# Edits to a helical minibinder against a PRD domain-containing protein

The surface covered by this binder lies on a PRD domain-containing protein and is made up of helices and neighbouring loops. It combines nonpolar side chains, many of them leucines, with histidines and with acidic and basic residues.

Target sequence: MTRRTARTTAGDGTGGPAGGGEGPLTERVAEAVADSSEPVTDTDRADLAELLPLIRRHAAQQGLVLDEERQLAVAVHALAFVRRVRHGERLDPLADELYAEVPGALLTAARQLVDAYCTPRGHTAPDSEVLLLALHFAVARHTGSGARPGDTETTRGAQA

The starting design was a 73-residue minibinder with three helices, the first of which lay along this surface.

Starting binder sequence: VKELELRRFETILAIVAAMLRERDEVFLGASPEERARIARTPRGRRAERKIARLEERLRRSLEAFDAEERAAA

Predicted structure:
């Protein structure tokens, strides 16, 4: 049993999905979009409380270390995503060539993440949603590998 | 190489997000039939034109990154 899938899943959320450790990030998202035409609502917060831990777990499974900028960028995207799911909206297909731009392992991780969120909600997200999340992971991988704990000699291929 | 790959992914993400934003501003919540109808309006045509320009910019950007990666290899 691994508790490392998400460092934000505190068991103290006894009363329900209180959004454990994701509250600060959710409030950063709310601040980031406060001047937009569609500020964060309580429904959005509840949805993010379910999705953000999944994002954190799947990113961690890929060995991704997200700095604050990447965390916020992913979370703002997550806001748009949960809204599309809630409204039954589906993104149009993206060009097939774009899927070759992203490592297959990240596409697989993003697919698992999207399905984990959408399946309990009776929703099947299109491949374009998977690609967008995988792109966020790809950016995080490259940013993080340059800023990975510099004390460690990172060998090729040994990474999860 | 790593800096080029980071810029590549950031460029793809930025352009795709822009295309989705343009589409959402005009077509959010529209059924396929409503999309076709909205696409015929001046606002819908402008949005489709912006999206098409973004798609072309994406294609050209990817070609430029490919060339840079080849030259750097």
């Amino acid at each position: 049993m691994t508790r490392r899938t998400a460092r934000t899943t505190a068991g103290d959320g006894t009363g329900g999905p209180a959004g454990g450790g994701e509250g600060p990030l959710t409030e950063r998202v709310a601040e980031a979009v406060a001047d937009s035409s569609e500020p964060v609502t309580d429904t959005d917060r509840a949805d993010l409380a379910e999705l953000l831990p999944l994002i954190r777990r799947h990113a961690a499974q890929q060995g991704l270390v997200l700095d604050e900028e990447r965390q916020l960028a992913v979370a703002v995207h997550a806001l748009a995503f949960v809204r599309r799911v809630r409204h039954g909206e589906r993104l149009d297909p993206l060009a097939d060539e774009l899927y070759a731009e992203v490592p297959g392992a990240l596409l697989t991780a993003a697919r698992q993440l999207v399905d984990a969120y959408c399946t309990p909600r009776g929703h099947t997200a299109p491949d374009s949603e998977v690609l967008l999340l995988a792109l966020h992971f790809a950016v995080a991988r490259h940013t993080g590998s340059g800023a990975r704990p510099g004390d460690t000699e990172t060998t090729r291929g040994a990474q999860a | 190489v790593k800096e080029l790959e980071l810029r590549r992914f950031e460029t793809i993400l930025a352009i795709v997000a822009a295309m989705l934003r343009e589409r959402d501003e005009v077509f959010l919540g529209a059924s396929p039939e409503e999309r076709a109808r909205i696409a015929r309006t001046p606002r819908g045509r402008r949005a489709e034109r912006k999206i098409a320009r973004l798609e072309e910019r994406l294609r050209r950007s990817l070609e430029a990154f490919d060339a840079e990666e080849r030259a750097a290899a």

Every effect described here rests on a computed assessment of a predicted interface, so neither the structures nor the outcomes were measured. All edits were to the binder, and each variant was built from, and compared with, the best design so far.

## 1. L62->Y

The binder with L62->Y was predicted to be a far weaker hit than the starting design. L62, in helix 3, had only grazed target L98 and E101, yet with tyrosine there the binder could no longer be placed on the target with confidence. Such slight contacts do not explain so large a loss, although the larger ring may have crowded the interface or the binder's own helices. Leucine was kept.

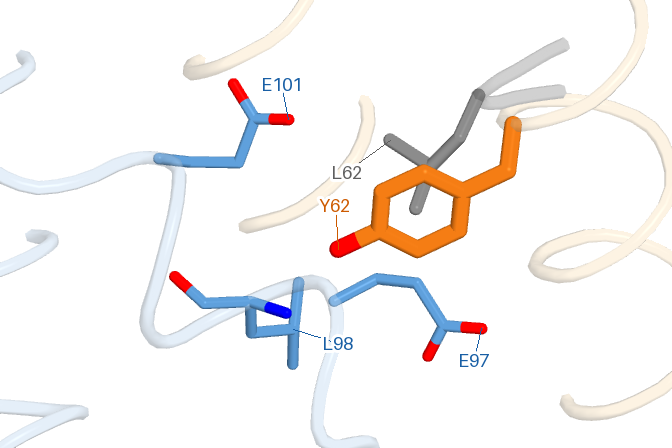
L62->Y, with the old side chain in gray, the new one in orange, and target E97, L98 and E101 in blue. Throughout, dashed lines are the polar contacts of just the one model drawn; the description keeps to bonds found in a majority of the models.

## 2. R23->W

R23->W weakened predicted binding to the target. R23, late in helix 1, had rested against target D92 and formed a salt bridge with it, while the tryptophan variant had no reliable bound arrangement. A rigid, bulky ring probably suited this acidic loop less well than a flexible polar side chain. The edit was dropped.

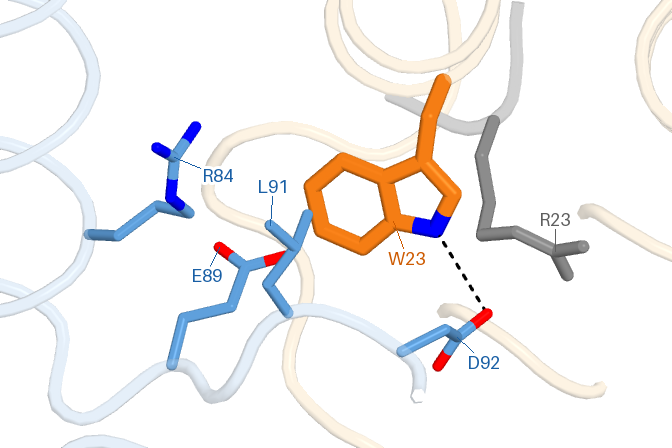
R23->W beside target R84, E89, L91 and D92.

## 3. K2->Y and L6->N

Think of K2->Y with L6->N as a roughly neutral pair of edits for predicted binding. At the start of helix 1, position 2 only brushed target H142, whether as lysine or tyrosine. L6 had lain against target V139 and H142, and asparagine kept just the H142 contact. These positions seemed tolerant, though the two effects could have offset each other. The starting design remained the best so far.

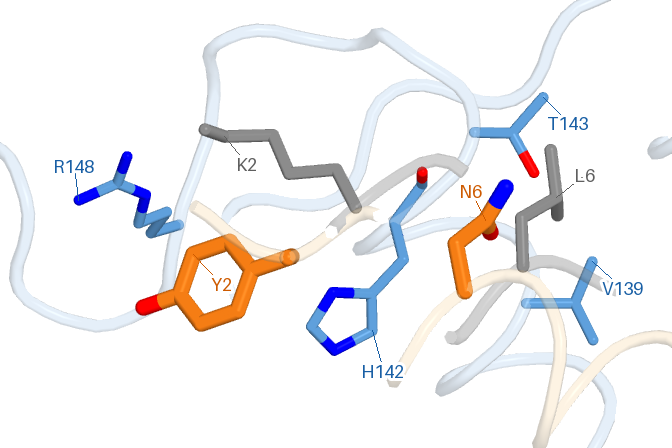
K2->Y and L6->N with target V139, H142, T143 and R148.

## 4. V16->L

Set against the best design so far, the V16->L variant was predicted to bind tighter. V16, midway along helix 1, had touched target L94 and L132. Leucine kept both and also reached target L98, so its extra carbon probably filled this nonpolar patch more fully.

Elsewhere, binder L28 gained contact with target H87 and binder R35 formed a salt bridge with target E89, although binder D24 also came near the like charge of E89. V16->L was carried forward.

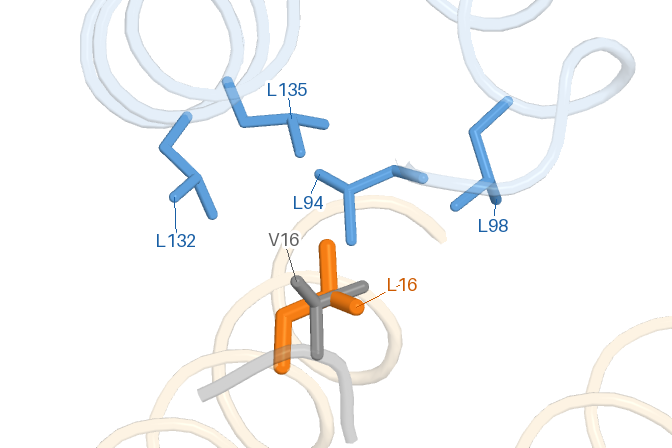
V16->L among target L94, L98, L132 and L135.

## 5. L13->S

The binder with L13->S was a much weaker predicted hit than the best design so far. L13, one turn before L16 on helix 1, had sat against target L135 and H136, whereas serine made no consistent contact with the target. A small polar side chain presumably left bare the surface that leucine had covered. L13 stayed.

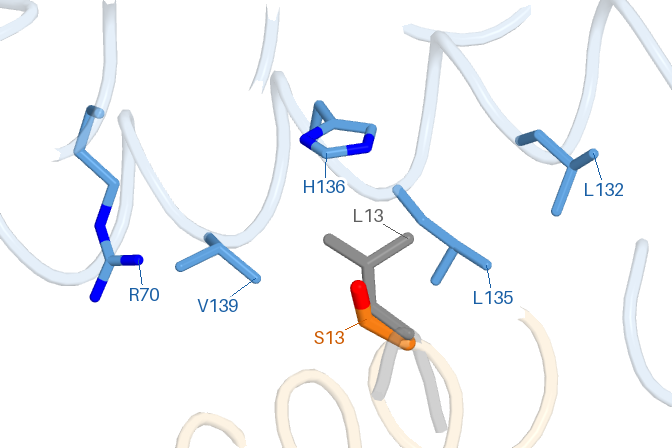
L13->S with target R70, L132, L135, H136 and V139.

## 6. R8->N and I12->K

Together, R8->N and I12->K greatly weakened modelled binding. Both helix 1 residues had leaned on target E101, with R8 forming a salt bridge to it and I12 also touching target L135. The variant gave no dependable picture of the complex. Asparagine cannot form that salt bridge, and lysine would bring a charge near a target leucine, but the loss could not be assigned to either edit alone. Neither was kept.

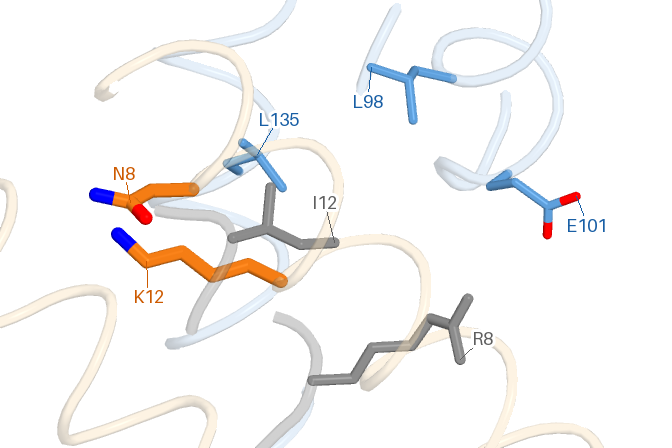
R8->N and I12->K near target L98, E101 and L135.

## 7. L16->A

Think of L16->A as a downgrade to predicted binding. Leucine had spanned target L94, L98 and L132, and alanine reached only L94. Other contacts shifted too: binder L6, F9 and L20 picked up target V139, P103 and L94, respectively, while the losses included binder L28 against target H87 and the salt bridge from binder R35 to target E89.

Leucine had now outranked both valine and alanine, suggesting that nonpolar reach mattered here. It was retained.

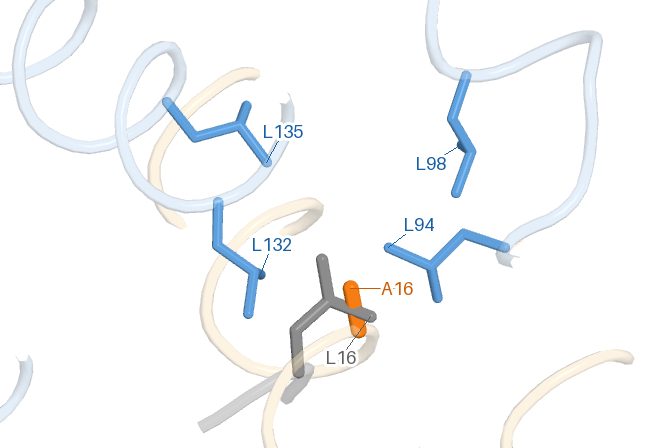
L16->A among target L94, L98, L132 and L135.

## 8. I12->Q

Compared with the best design so far, the I12->Q variant was expected to bind far more weakly. Isoleucine had contacted target E101 and L135, and with glutamine the binder's placement became uncertain. This single edit showed that position 12 was sensitive even with R8 intact, plausibly because target L135 is better matched by a hydrocarbon than by an amide or a charge. I12 stayed.

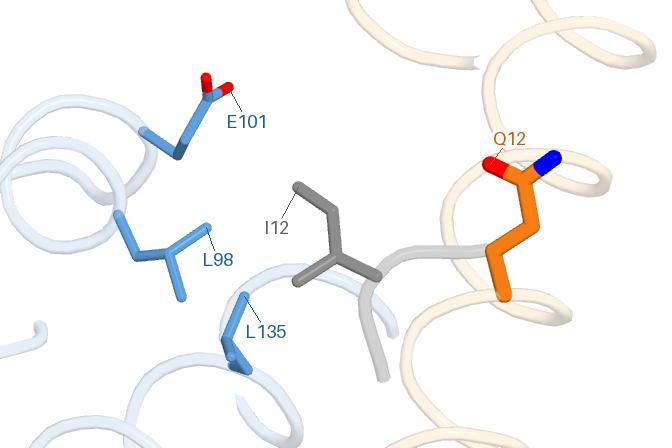
I12->Q, laid onto the earlier design's pose, with target L98, E101 and L135.

## 9. R8->Y

The binder with R8->Y was computed to be a far weaker hit than the best design so far. Arginine had lain against target E101 and paired with its charge, and no trustworthy complex emerged with tyrosine. A neutral ring cannot supply that pairing, which is a likely reason for the loss, though its shape may also have fitted poorly. The edit was discarded.

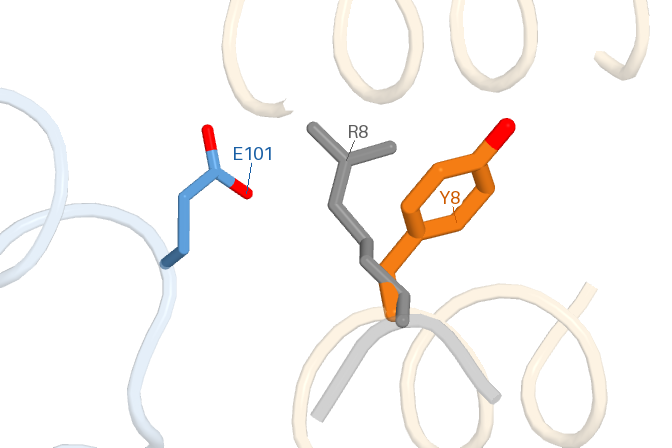
R8->Y beside target E101.

## 10. E5->A

E5->A sharply weakened predicted binding. E5, early in helix 1, had rested on target H142 and formed a hydrogen bond with it. The alanine variant could not be positioned reliably, so its contacts were unknown. One reading is that this position needed a longer, polar side chain to meet the histidine. E5 was kept.

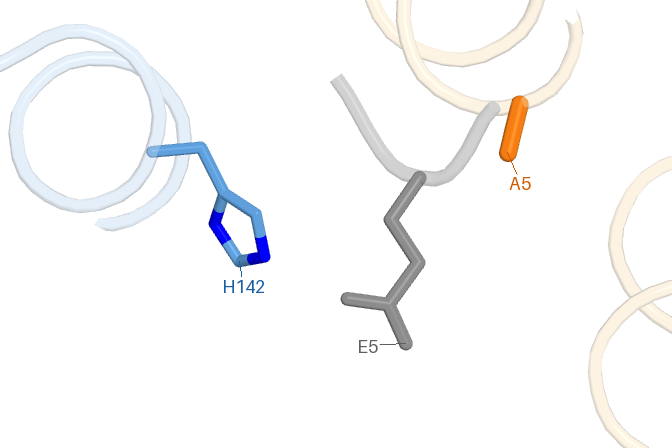
E5->A, superimposed on the earlier design's pose, with target H142.

## 11. R8->Y and L13->T

Think of R8->Y with L13->T as a large downgrade to modelled binding. The edits replaced the binder's salt bridge partner for target E101 and its leucine against target L135 and H136, and the bound arrangement was left in doubt. Since R8->Y had caused a large loss by itself, the pair said little about threonine at position 13. Both edits were dropped.

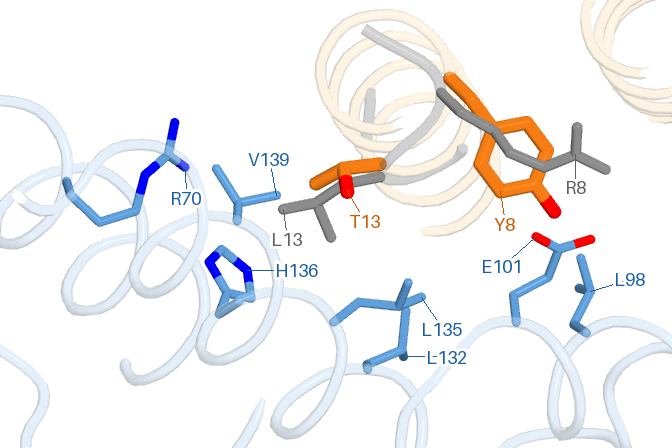
R8->Y and L13->T, laid onto the earlier design's pose, with target R70, L98, E101, L132, L135, H136 and V139.

## 12. L58->Y

Next to the best design so far, the L58->Y variant was predicted to bind much more weakly. L58 had reached from helix 3 to target L98, which binder L16 also touched. With tyrosine, there was no convincing placement on the target. The space may have been too tight for an aromatic ring, or the ring may have disturbed the binder's own packing. Leucine remained.

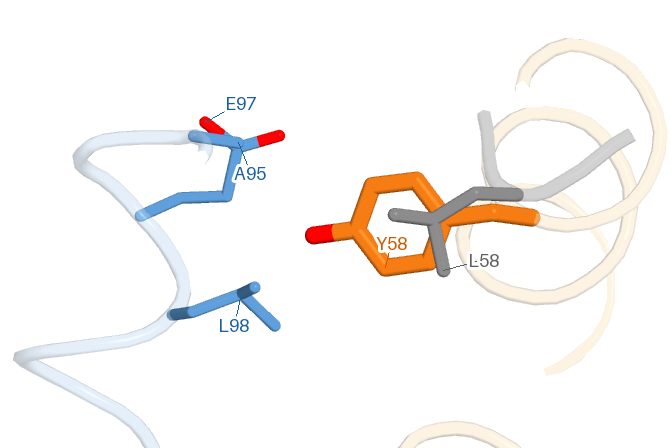
L58->Y near target A95, E97 and L98.

## 13. F9->L and A17->S

The binder with F9->L and A17->S was a far stronger predicted hit than the best design so far. In helix 1, L9 touched target E101, A138 and H142, just as phenylalanine had, and position 17 made no lasting target contact before or after. Binder E5 lost its hydrogen bond to target H142, so that bond was apparently dispensable.

The contacts do not explain the gain. Leucine may have fitted more comfortably than the flat ring, or serine may have acted within the binder, but neither edit was tested alone. Both were carried forward.

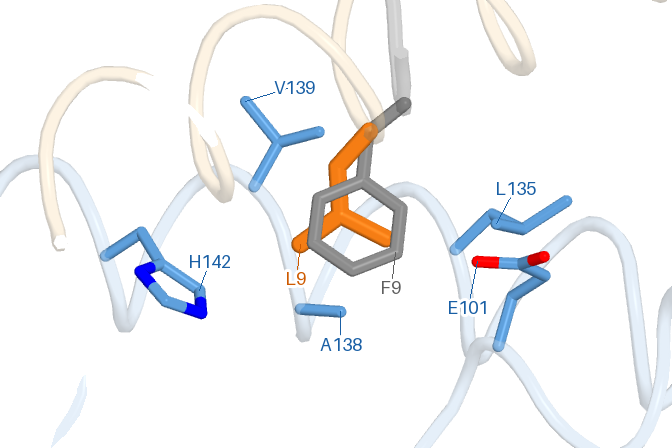
F9->L with target E101, L135, A138, V139 and H142.

## 14. L20->A

L20->A strengthened predicted binding to the target. L20, in helix 1, had pressed against target L91 and L132, whereas alanine only skimmed target R84 and L91. New contacts appeared elsewhere, as binder L6, D24 and L28 met target V139, R84 and E89, respectively.

Removing bulk may have let the binder settle more closely at both ends of the helix. A side chain can touch the target and still hinder the overall fit. L20->A was carried forward.

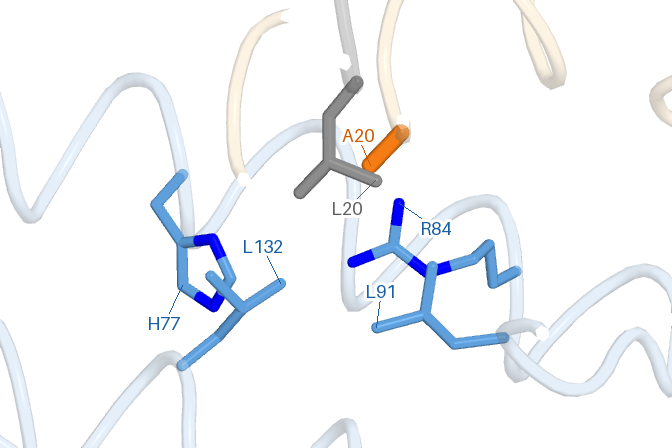
L20->A with target H77, R84, L91 and L132.

## 15. E5->Q and L6->V

The variant with E5->Q and L6->V was expected to bind about as well as the best design so far. Glutamine lay against target H142 as glutamate had, while valine kept H142 but gave up target V139. Binder L9 gained contact with target E101, and binder R23 lost a salt bridge with target E89.

Taken with E5->A, this suggested that reach mattered more than charge at position 5. Neither edit was adopted.

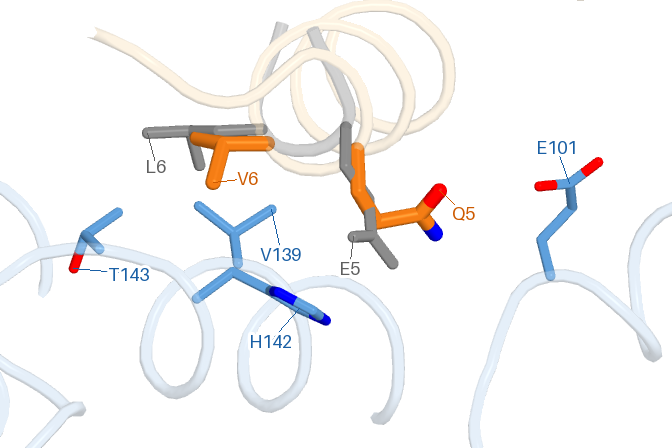
E5->Q and L6->V near target E101, V139, H142 and T143.

## 16. R23->Q

Think of R23->Q as an essentially neutral edit for predicted binding. Arginine had formed salt bridges with target E89 and D92. Glutamine instead made hydrogen bonds to target E89 and to the backbone of target R90 and D92, and it rested on target L91. These contacts probably made up for the lost charge pairs, in a way that the bulkier tryptophan tried earlier was ill suited to do. R23 was retained.

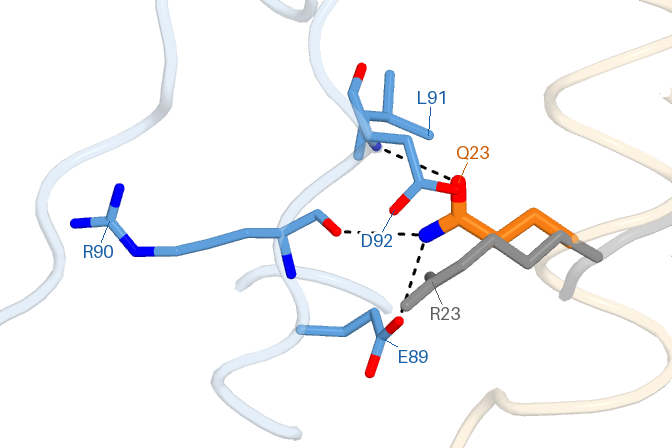
R23->Q beside target E89, R90, L91 and D92.

## The final design and what the target wants

The best design overall came from variant 14. It carried F9->L, V16->L, A17->S and L20->A, had a confidently modelled interface, and was predicted to bind far better than the starting design.

Final binder sequence: VKELELRRLETILAILSAMARERDEVFLGASPEERARIARTPRGRRAERKIARLEERLRRSLEAFDAEERAAA

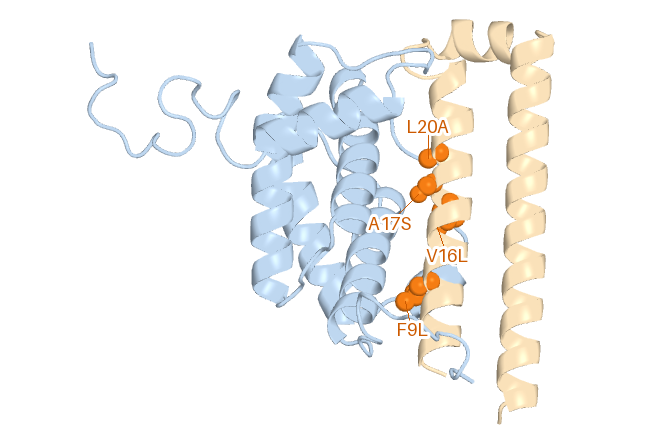
The whole final complex, with the target in pale blue, the binder in pale orange, and side chains that differ from the start as orange spheres.

The predictions favored a stripe of aliphatic side chains along binder helix 1. L9 met target A138 and H142, I12 and L13 shared target L135, and L16 spanned target L94, L98 and L132, with binder L58 joining in from helix 3. Leucine was the best of the residues tried at position 16, while the support for leucine at position 9 came only in company with S17.

Around that stripe, the predictions favored long polar side chains: arginine at binder position 8 for target E101, glutamate or glutamine at position 5 for target H142, and arginine or glutamine at position 23 for the target loop from E89 to D92. Binder position 20 did better with a small alanine than with leucine, and positions 2 and 6 appeared tolerant in paired edits.

By the same predictions, the choices to avoid were polar residues at binder positions 12 and 13, short side chains at 5 and 16, and large aromatic rings at 8, 23, 58 and 62.